Mutating an antibody Fv against a DUF4911 domain-containing protein

The target is a DUF4911 domain-containing protein from Desulfobacterales.

Target sequence: MSTRKSYYRINRNQICFVRFILEAYEGIALMRTINAKKGIIEIMTAPGCENDVDEILHSLSQSIKMIPINGEQYNDE

Starting Fv, with heavy chain (HC) and light chain (LC) each numbered sequentially: VH: EVQLVESGGGLVQPGGSLRLSCAASGFTFSSRRMSWVRQAPGKGLEWVSLIKRNGGTYYADSVKGRFIISRDNSKNTLYLQMNSLRAEDTAVYYCAREKPPLRFDVWGQGTTVTVSS VL: DIQLTQSPSFLSASVGDRVTITCRASQGIYSFLAWYQQKPGKAPKLLIYGASTLQSGVPSRFSGSGSGTEFKLTISSLQPEDFATYYCQQGHSNLVYTFGQGTRLEIK

Predicted structure:
């Protein structure tokens, strides 16, 4: 039962919007901006909330460009 | 199976008060946002109020200051305290479970509130 | 608050017809739109969420499309059980939810 970390590249102009949507659902996920210029974000999903977060991300990906990326280099544990 | 069962509707005079209850079963109640949605006779759906998992509350302008949404997670129960009732509050009141993204996936059968002299 | 306007408000159609209902939002809501079906005396039933994602257990003849401010619900081949009132819904603006005024679909 550990926090899931996933990484995306998005348009940098949409970072605040994605954060607002994810964090509006109290306690299911947090977003960290890895690189604001390149639009690289980390999404930390609470244990047991993966399905809810995935539904949000799927819905977002239908209206904004969200590119999954390998973020192992950004994972600090 | 997931169930929502509303109760507490009835006939009340204008200016009166009424408390609705919604008993939830079949899911982890404390992990979900909950809403009240109403429908006046012959009219469309009108969202009334939402309560977050942490107790934060949101209201439609038409009920703000008169209605109080609350929850008791230990009893798996959602409440709507309706004060200063008006004829236009006459409706069927539905309890609804919210799921991401911004949808109401489970609804109760509704309880009827009639505000009349 | 974000207003949702459905068109048409009333529609008469025959079994087997392809039916399209439009929902327009007063502001952009990305893809955060849901569609509901309601039969007389019954609670609403969720059909579609996220503009185009079909809720589990909903027949595949229902589909949704759109983003931003214009959205459509399509029934590809109307069945007798589809005669109902349809509502669109959003909650994008600060968790203040709104519904469209409804579209009543009746048999021709």
């Amino acid at each position: 039962m550990s926090t899931r970390k996933s990484y995306y590249r998005i348009n940098r102009n949409q970072i605040c919007f994605v954060r607002f949507i994810l964090e509006a659902y109290e306690g299911i996920a947090l977003m960290r901006t890895i690189n604001a210029k390149k639009g690289i974000i980390e999404i930390m999903t609470a244990p047991g909330c993966e399905n809810d977060v995935d539904e949000i991300l799927h819905s977002l990906s239908q209206s904004i460009k969200m590119i999954p990326i390998n973020g192992e280099q950004y994972n600090d544990e | 199976e997931v169930q929502l069962v509303e109760s507490g509707g009835g006939l009340v005079q204008p200016g009166g008060s009424l408390r609705l209850s919604c008993a939830a079963s079949g899911f982890t109640f404390s992990s979900r946002r909950m809403s009240w949605v109403r429908q006046a006779p012959g009219k469309g759906l009108e969202w009334v109020s939402l309560i977050k998992r942490n107790g934060g509350t949101y209201y439609a302008d038409s009920v703000k200051g008169r209605f109080i949404i609350s929850r008791d997670n230990s009893k798996n129960t959602l409440y709507l305290q309706m004060n200063s009732l008006r004829a236009e509050d006459t409706a069927v009141y539905y309890c609804a479970r919210e799921k991401p993204p911004l949808r109401f996936d489970v609804w109760g059968q509704g309880t009827t509130v009639t505000v009349s002299s | 608050d974000i207003q949702l306007t459905q068109s048409p408000s009333f529609l008469s159609a025959s079994v087997g017809d392809r039916v399209t209902i439009t929902c327009r939002a007063s502001q952009g809501i990305y893809s955060f739109l849901a569609w509901y079906q309601q039969k007389p005396g019954k609670a609403p039933k969720l059909l579609i969420y996220g503009a185009s994602t079909l809720q589990s257990g909903v027949p595949s003849r229902f589909s949704g499309s759109g983003s931003g401010t214009e959205f459509k619900l399509t029934i590809s081949s109307l069945q007798p059980e589809d005669f109902a009132t349809y509502y669109c819904q959003q909650g994008h603006s600060n968790l203040v939810y709104t519904f469209g005024q409804g579209t009543r679909l009746e048999i021709k």

All structures and outcomes here are computed predictions, and none has been tested experimentally.

The call for the first candidate, HC K52T + LC L95F, was that predicted binding went up. In CDR-H2, HC Lys52 had only rested against the target's loop residue Glu26. Threonine added a hydrogen bond to it, as did HC Asn54, although HC Arg33 lost its salt bridge there. In CDR-L3, LC Phe95 reached target Ala24, which leucine had not steadily touched. Either mutation could have been responsible, and the pair became the parent.

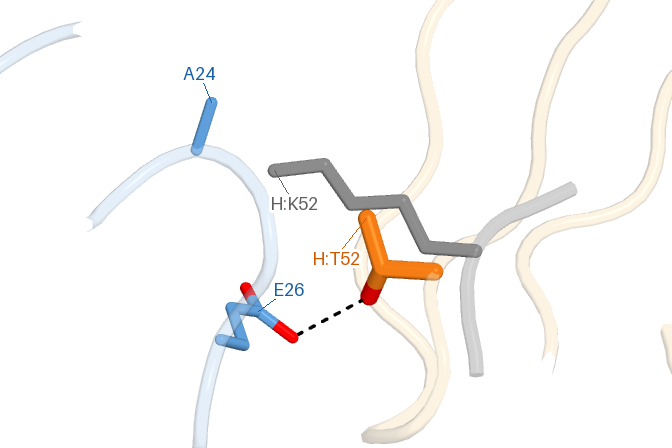
HC K52T near target Ala24 and Glu26, with the old side chain gray, the new one orange and target residues blue. These views use one predicted model apiece and draw its polar contacts as dashes; some don't hold up in repeat predictions, and the text doesn't count them.

LC F95M was expected to leave binding about as it was. Methionine covered target Ala24 as phenylalanine had, suggesting that this contact did not require a ring. The parent kept phenylalanine.

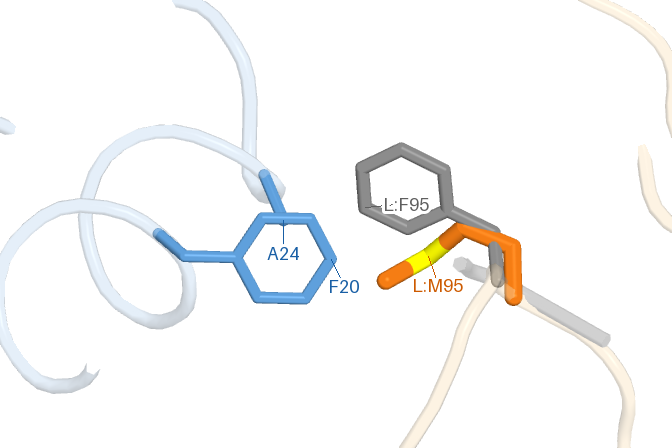
LC F95M beside target Phe20 and Ala24.

For predicted binding, HC R53A + LC Y30N was very harmful, leaving no reliable pose. HC Arg53 had only grazed the target around Glu26, while LC Tyr30 in CDR-L1 had lain against target Phe17, Ser63 and Ile64. Losing that broad ring was a plausible cause, though untested alone. Both were dropped.

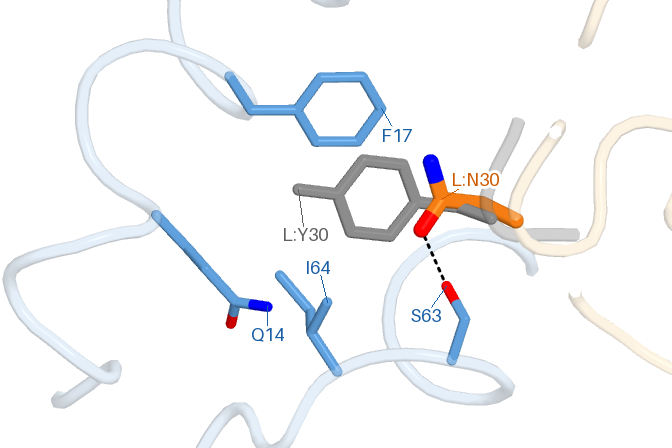
LC Y30N with target Gln14, Phe17, Ser63 and Ile64.

With HC P100D + HC P101L, predicted binding fell sharply and the complex could not be placed with confidence. In CDR-H3, HC Pro100 had sat against target Tyr25, Asp52 and Ile56, and HC Pro101 against target Glu55 and Ser59. The candidate probably loosened the loop and put a negative charge beside an acidic helix. The prolines stayed.

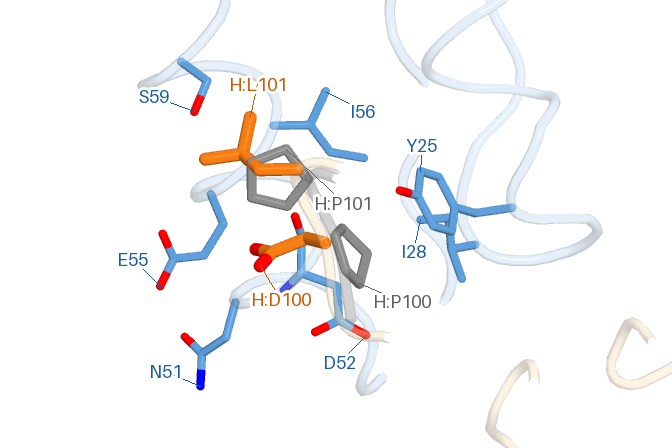
HC P100D + HC P101L laid onto the parent's pose, near target Tyr25, Asp52, Glu55, Ile56 and Ser59.

LC F32L + LC A51N was expected to improve binding. LC Leu32 in CDR-L1 kept phenylalanine's hydrophobic contacts with target Phe17, Ile21 and Leu60 but no longer touched target Ser59. LC residue 51 in CDR-L2 had no lasting contact before or after. The smaller leucine may have fitted better, and both mutations entered the parent.

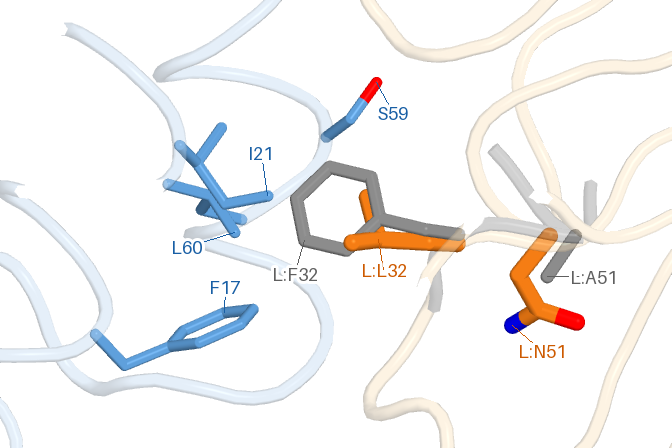
LC F32L + LC A51N with target Phe17, Ile21, Ser59 and Leu60.

HC P100R + LC G50K did great harm to predicted binding and gave no dependable pose. Arginine replaced the proline nestled against target Tyr25, Asp52 and Ile56, and lysine replaced a CDR-L2 glycine that skimmed target Ser59 and Gln62. Either long, charged side chain might have lacked room. Neither was kept.

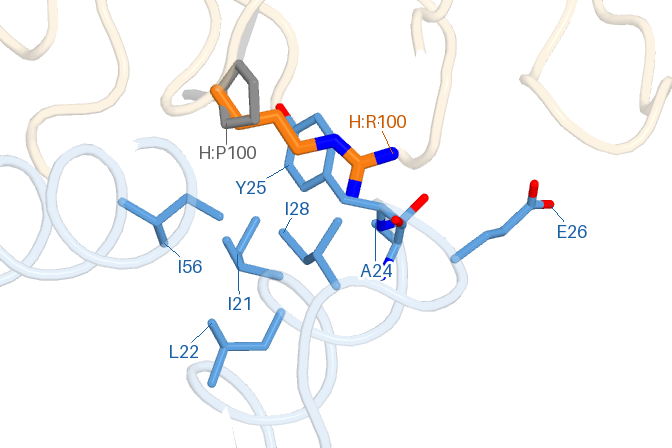
HC P100R laid onto the parent's pose, near target Ile21, Tyr25 and Ile56.

Predicted binding rose with LC T53S + LC Y97F. LC Thr53 had brushed target His58 and Gln62, serine brushed only the histidine, and LC residue 97 made no steady contact either way. Any benefit was probably indirect, since new hydrogen bonds joined LC Ser31 to target Ser59 and LC Asn51 to target Gln62. This candidate became the parent.

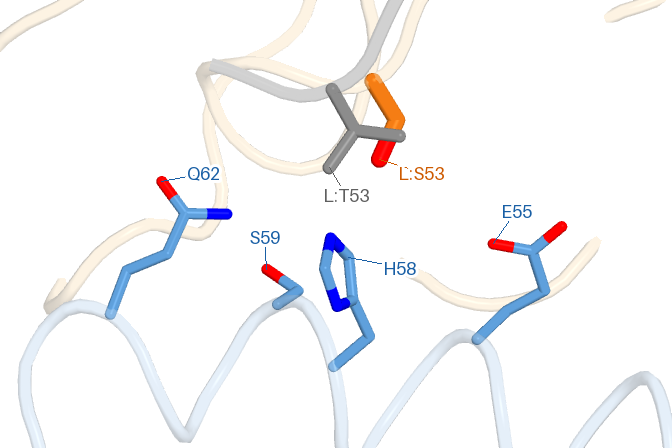
LC T53S near target Glu55, His58, Ser59 and Gln62.

LC Y30K + LC Y49S was expected to weaken binding severely, and no trustworthy pose emerged. It removed the ring covering target Phe17, Ser63 and Ile64, along with a framework tyrosine that both leaned on and hydrogen-bonded to target Glu55. Lysine is a poor substitute on a hydrophobic patch, and serine was probably too short. Both tyrosines stayed.

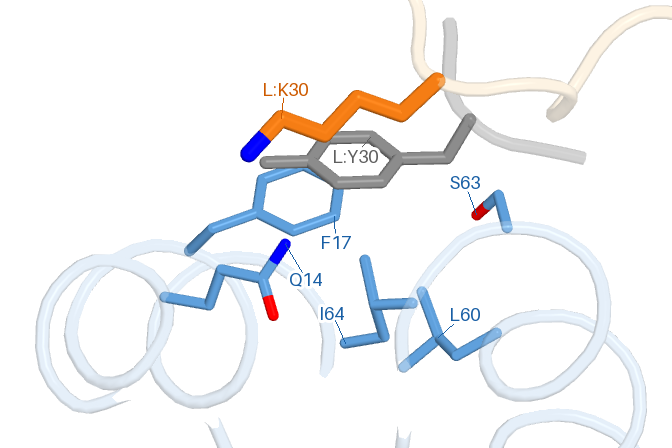
LC Y30K with target Phe17, Leu60, Ser63 and Ile64.

The reversion LC L32F was harmful to predicted binding. In this parent, leucine touched target Phe17 and Leu60, and phenylalanine added target Ile21 and Ser59. Touching more did not help, perhaps because the ring crowded the site. This single mutation showed a preference for leucine, which was retained.

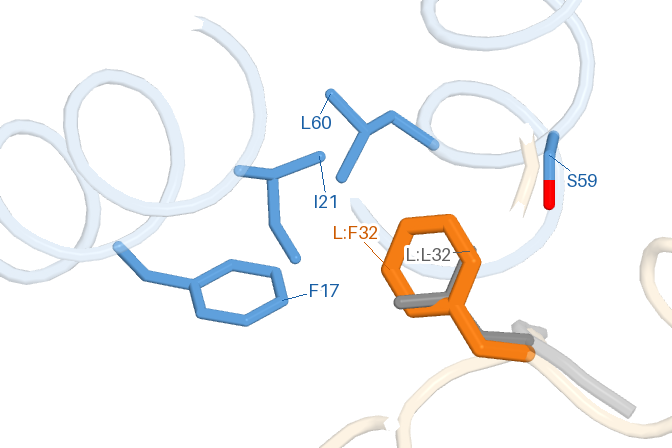
LC L32F among target Phe17, Ile21, Ser59 and Leu60.

The call for HC T52L + LC S31T was a steep drop in predicted binding. Leucine still touched target Glu26 but could not hydrogen-bond to it, and HC Asn54 lost its hold there too. LC Ser31 in CDR-L1 had hydrogen-bonded to both the backbone and side chain of target Ser59, whereas threonine merely rested on target Ser63. Either loss could have mattered, and the parent stood.

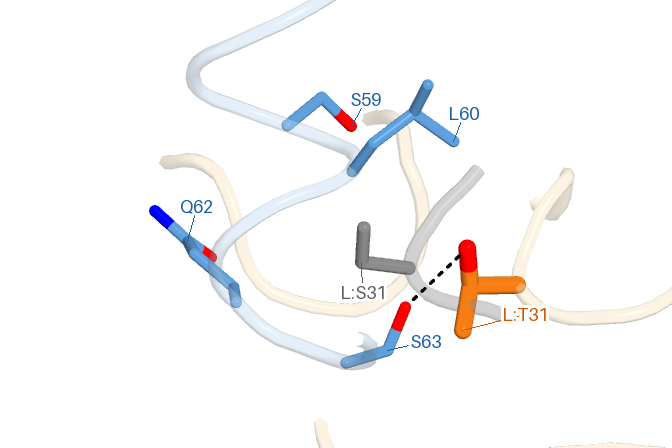
LC S31T with target Ser59, Leu60, Gln62 and Ser63.

HC R32P + HC P101A was expected to weaken binding. Proline erased the CDR-H1 salt bridge from HC Arg32 to target Asp52, and alanine only grazed target Glu55, Ile56 and Ser59, where HC Pro101 had fitted closely. HC Arg103 also lost its salt bridge to target Glu55. The acidic helix seemed less well matched, and the pair was discarded.

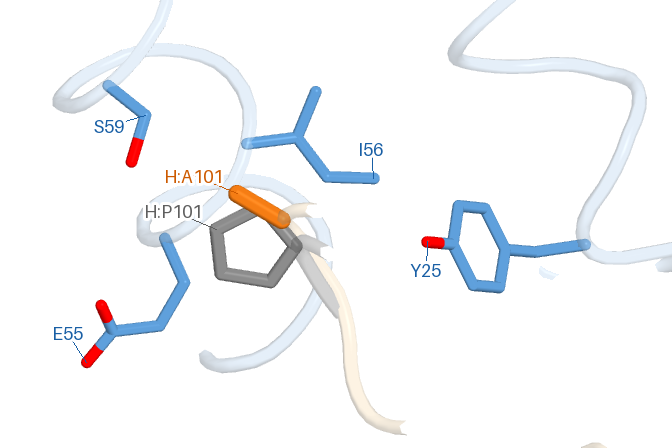
HC P101A near target Tyr25, Glu55, Ile56 and Ser59.

For modelled binding, LC G50L was highly damaging. The backbone of LC Gly50 had hydrogen-bonded to target Gln62. Leucine lost that bond and lay against target Leu60 in a shifted pose, with HC Arg32 trading target Asp52 for Glu55. The original arrangement apparently had no room for this side chain, so glycine stayed.

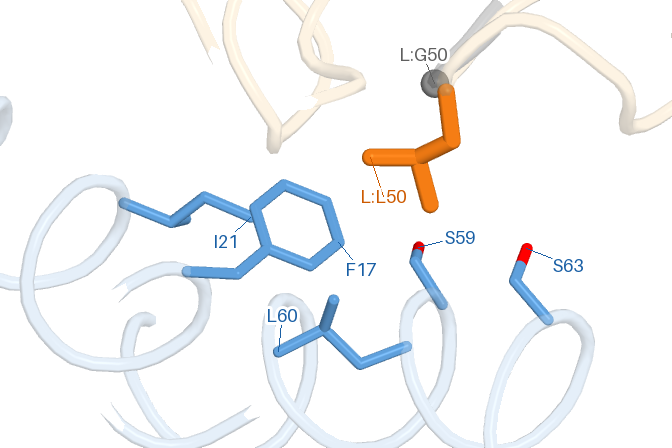
LC G50L with the parent laid onto the new pose, near target Ser59, Leu60 and Ser63.

Predicted binding plunged with HC R53Y + LC S31H, which yielded no credible pose. HC Arg53 had been marginal to the interface, but LC Ser31 had been held tightly against target Ser59 and Gln62. Histidine may have been too bulky there, though the tyrosine could also have contributed. Neither was carried forward.

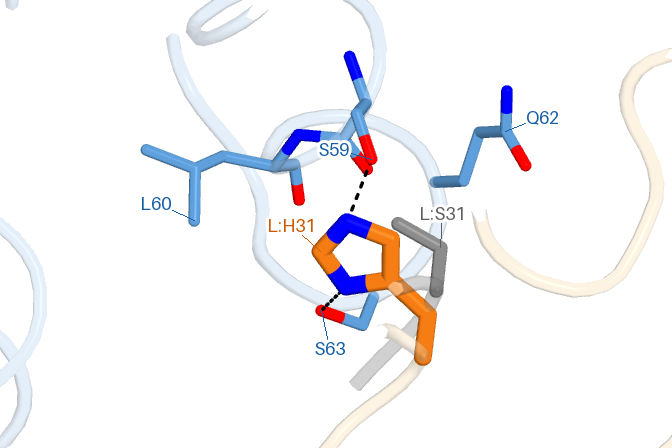
LC S31H with target Ser59, Leu60, Gln62 and Ser63.

LC G50H was expected to weaken binding greatly. Histidine gave up glycine's bond to target Gln62, hydrogen-bonded to target Ser59 and touched target Leu60. Meanwhile HC Pro101 came away from target Glu55 and Ser59, and LC Tyr30 from target Ser63. As with leucine, added bulk seemed to disrupt neighbouring contacts, and the parent was unchanged.

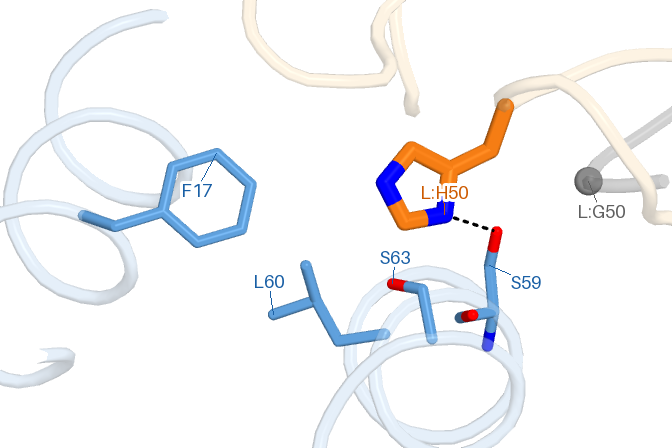
LC G50H near target Phe17, Ser59, Leu60 and Ser63.

LC Y30N + LC S31T hurt predicted binding badly. Asparagine kept tyrosine's contact with target Phe17 but lost target Ser63 and Ile64, and threonine again failed to reproduce serine's hydrogen bonds to target Ser59. CDR-L1 appeared to lose much of its grip, so both were rejected.

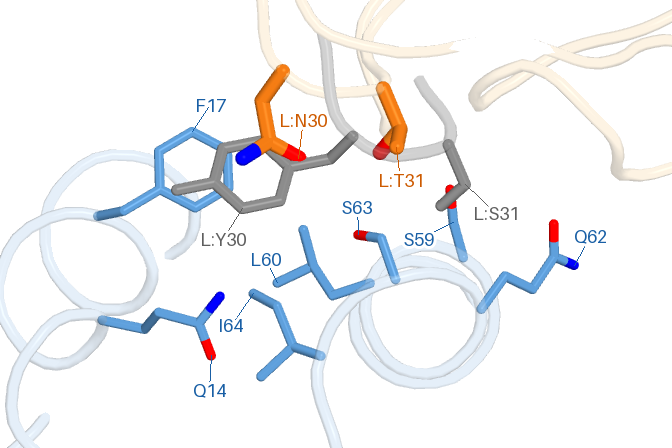
LC Y30N + LC S31T with target Phe17, Ser59, Gln62, Ser63 and Ile64.

For HC T52I + HC P101D, predicted binding was far down, with no convincing pose. Isoleucine lacked the hydroxyl that HC Thr52 had offered target Glu26, and aspartate replaced a proline lying against target Glu55, Ile56 and Ser59. A lost hydrogen bond and charge repulsion were both possible causes. The parent remained.

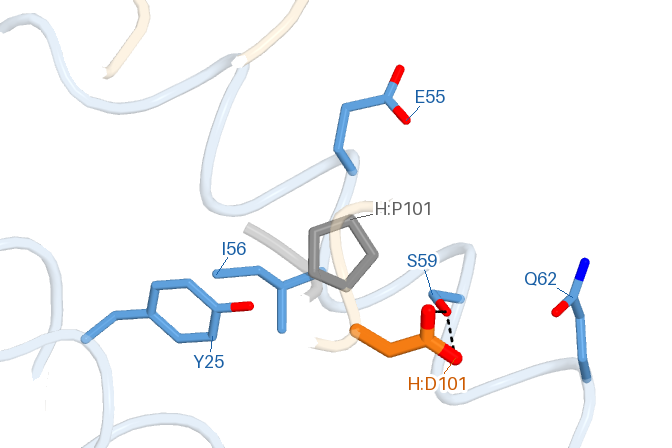
HC P101D near target Tyr25, Glu55, Ile56 and Ser59.

LC F95Y was expected to improve binding. Tyrosine kept the ring against target Ala24, while neighbouring LC Asn94 gained contact with that alanine and a hydrogen bond to the backbone of target Phe20. The added hydroxyl showed no bond of its own to the target, so it may have helped by settling CDR-L3. This became the parent.

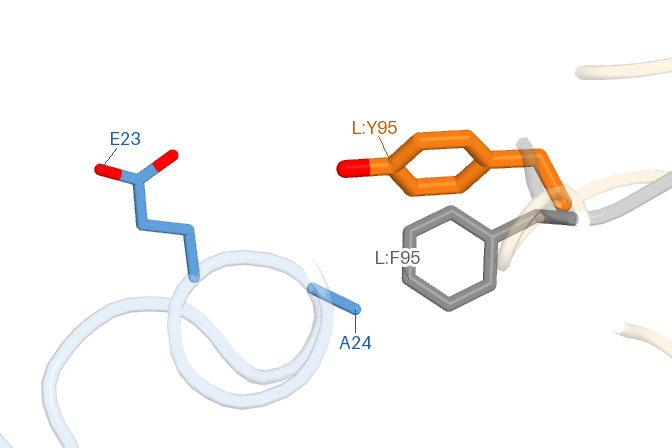
LC F95Y beside target Glu23 and Ala24.

For predicted binding, LC G50A + LC Y95H was very harmful. Alanine kept the backbone bond to target Gln62 and pressed on target Ser59, but LC Asn51 lost its own bond to that glutamine. Histidine scarcely reached target Ala24, which tyrosine had covered. Even a methyl may have been too much at LC position 50, although the two effects could not be separated. Both were dropped.

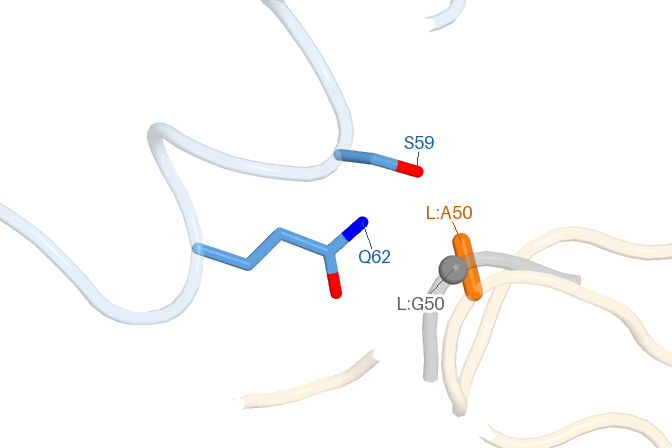
LC G50A with target Ser59 and Gln62.

The best design overall was the LC F95Y candidate, which had a confidently modelled interface and far better predicted binding than the start. In total it carried HC K52T + LC F32L + LC A51N + LC T53S + LC L95Y + LC Y97F.

Final sequence: VH: EVQLVESGGGLVQPGGSLRLSCAASGFTFSSRRMSWVRQAPGKGLEWVSLITRNGGTYYADSVKGRFIISRDNSKNTLYLQMNSLRAEDTAVYYCAREKPPLRFDVWGQGTTVTVSS VL: DIQLTQSPSFLSASVGDRVTITCRASQGIYSLLAWYQQKPGKAPKLLIYGNSSLQSGVPSRFSGSGSGTEFKLTISSLQPEDFATYYCQQGHSNYVFTFGQGTRLEIK

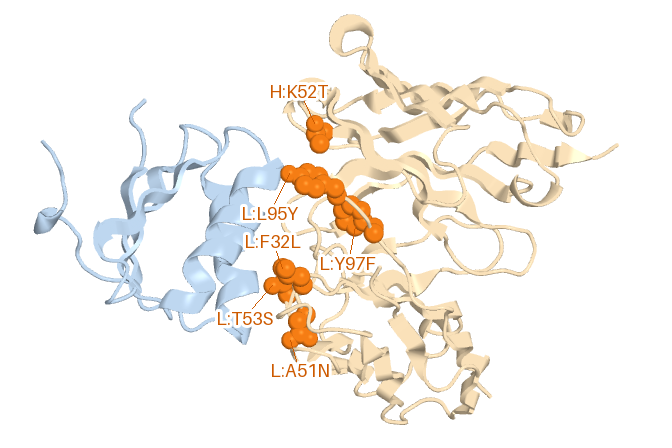
The final complex, with the target pale blue, the binder pale orange and side chains that differ from the start as orange spheres.

The predictions favored covering the target's hydrophobic patch of Phe17, Ile21, Leu60 and Ile64 with LC Tyr30 and a moderately sized LC Leu32. Over target Ala24, LC Tyr95 did best. Around target Ser59 and Gln62 they favored small and polar residues, namely LC Ser31, LC Gly50 and LC Asn51. Target Glu26 was paired with hydrogen-bond donors, HC Thr52 and HC Asn54. HC Pro100 and HC Pro101 supplied compact, rigid packing against target Tyr25 and Ile56, while target Asp52 was met by HC Arg32, and target Glu55 by HC Arg103 and LC Tyr49.

The clearest thing to avoid was bulk at LC position 50, followed by phenylalanine at LC position 32. The predictions also disfavored enlarging LC Ser31, replacing either CDR-H3 proline or the contacting LC Tyr30 and LC Tyr49, and putting a purely hydrophobic side chain at HC position 52, though that evidence came only from paired mutations.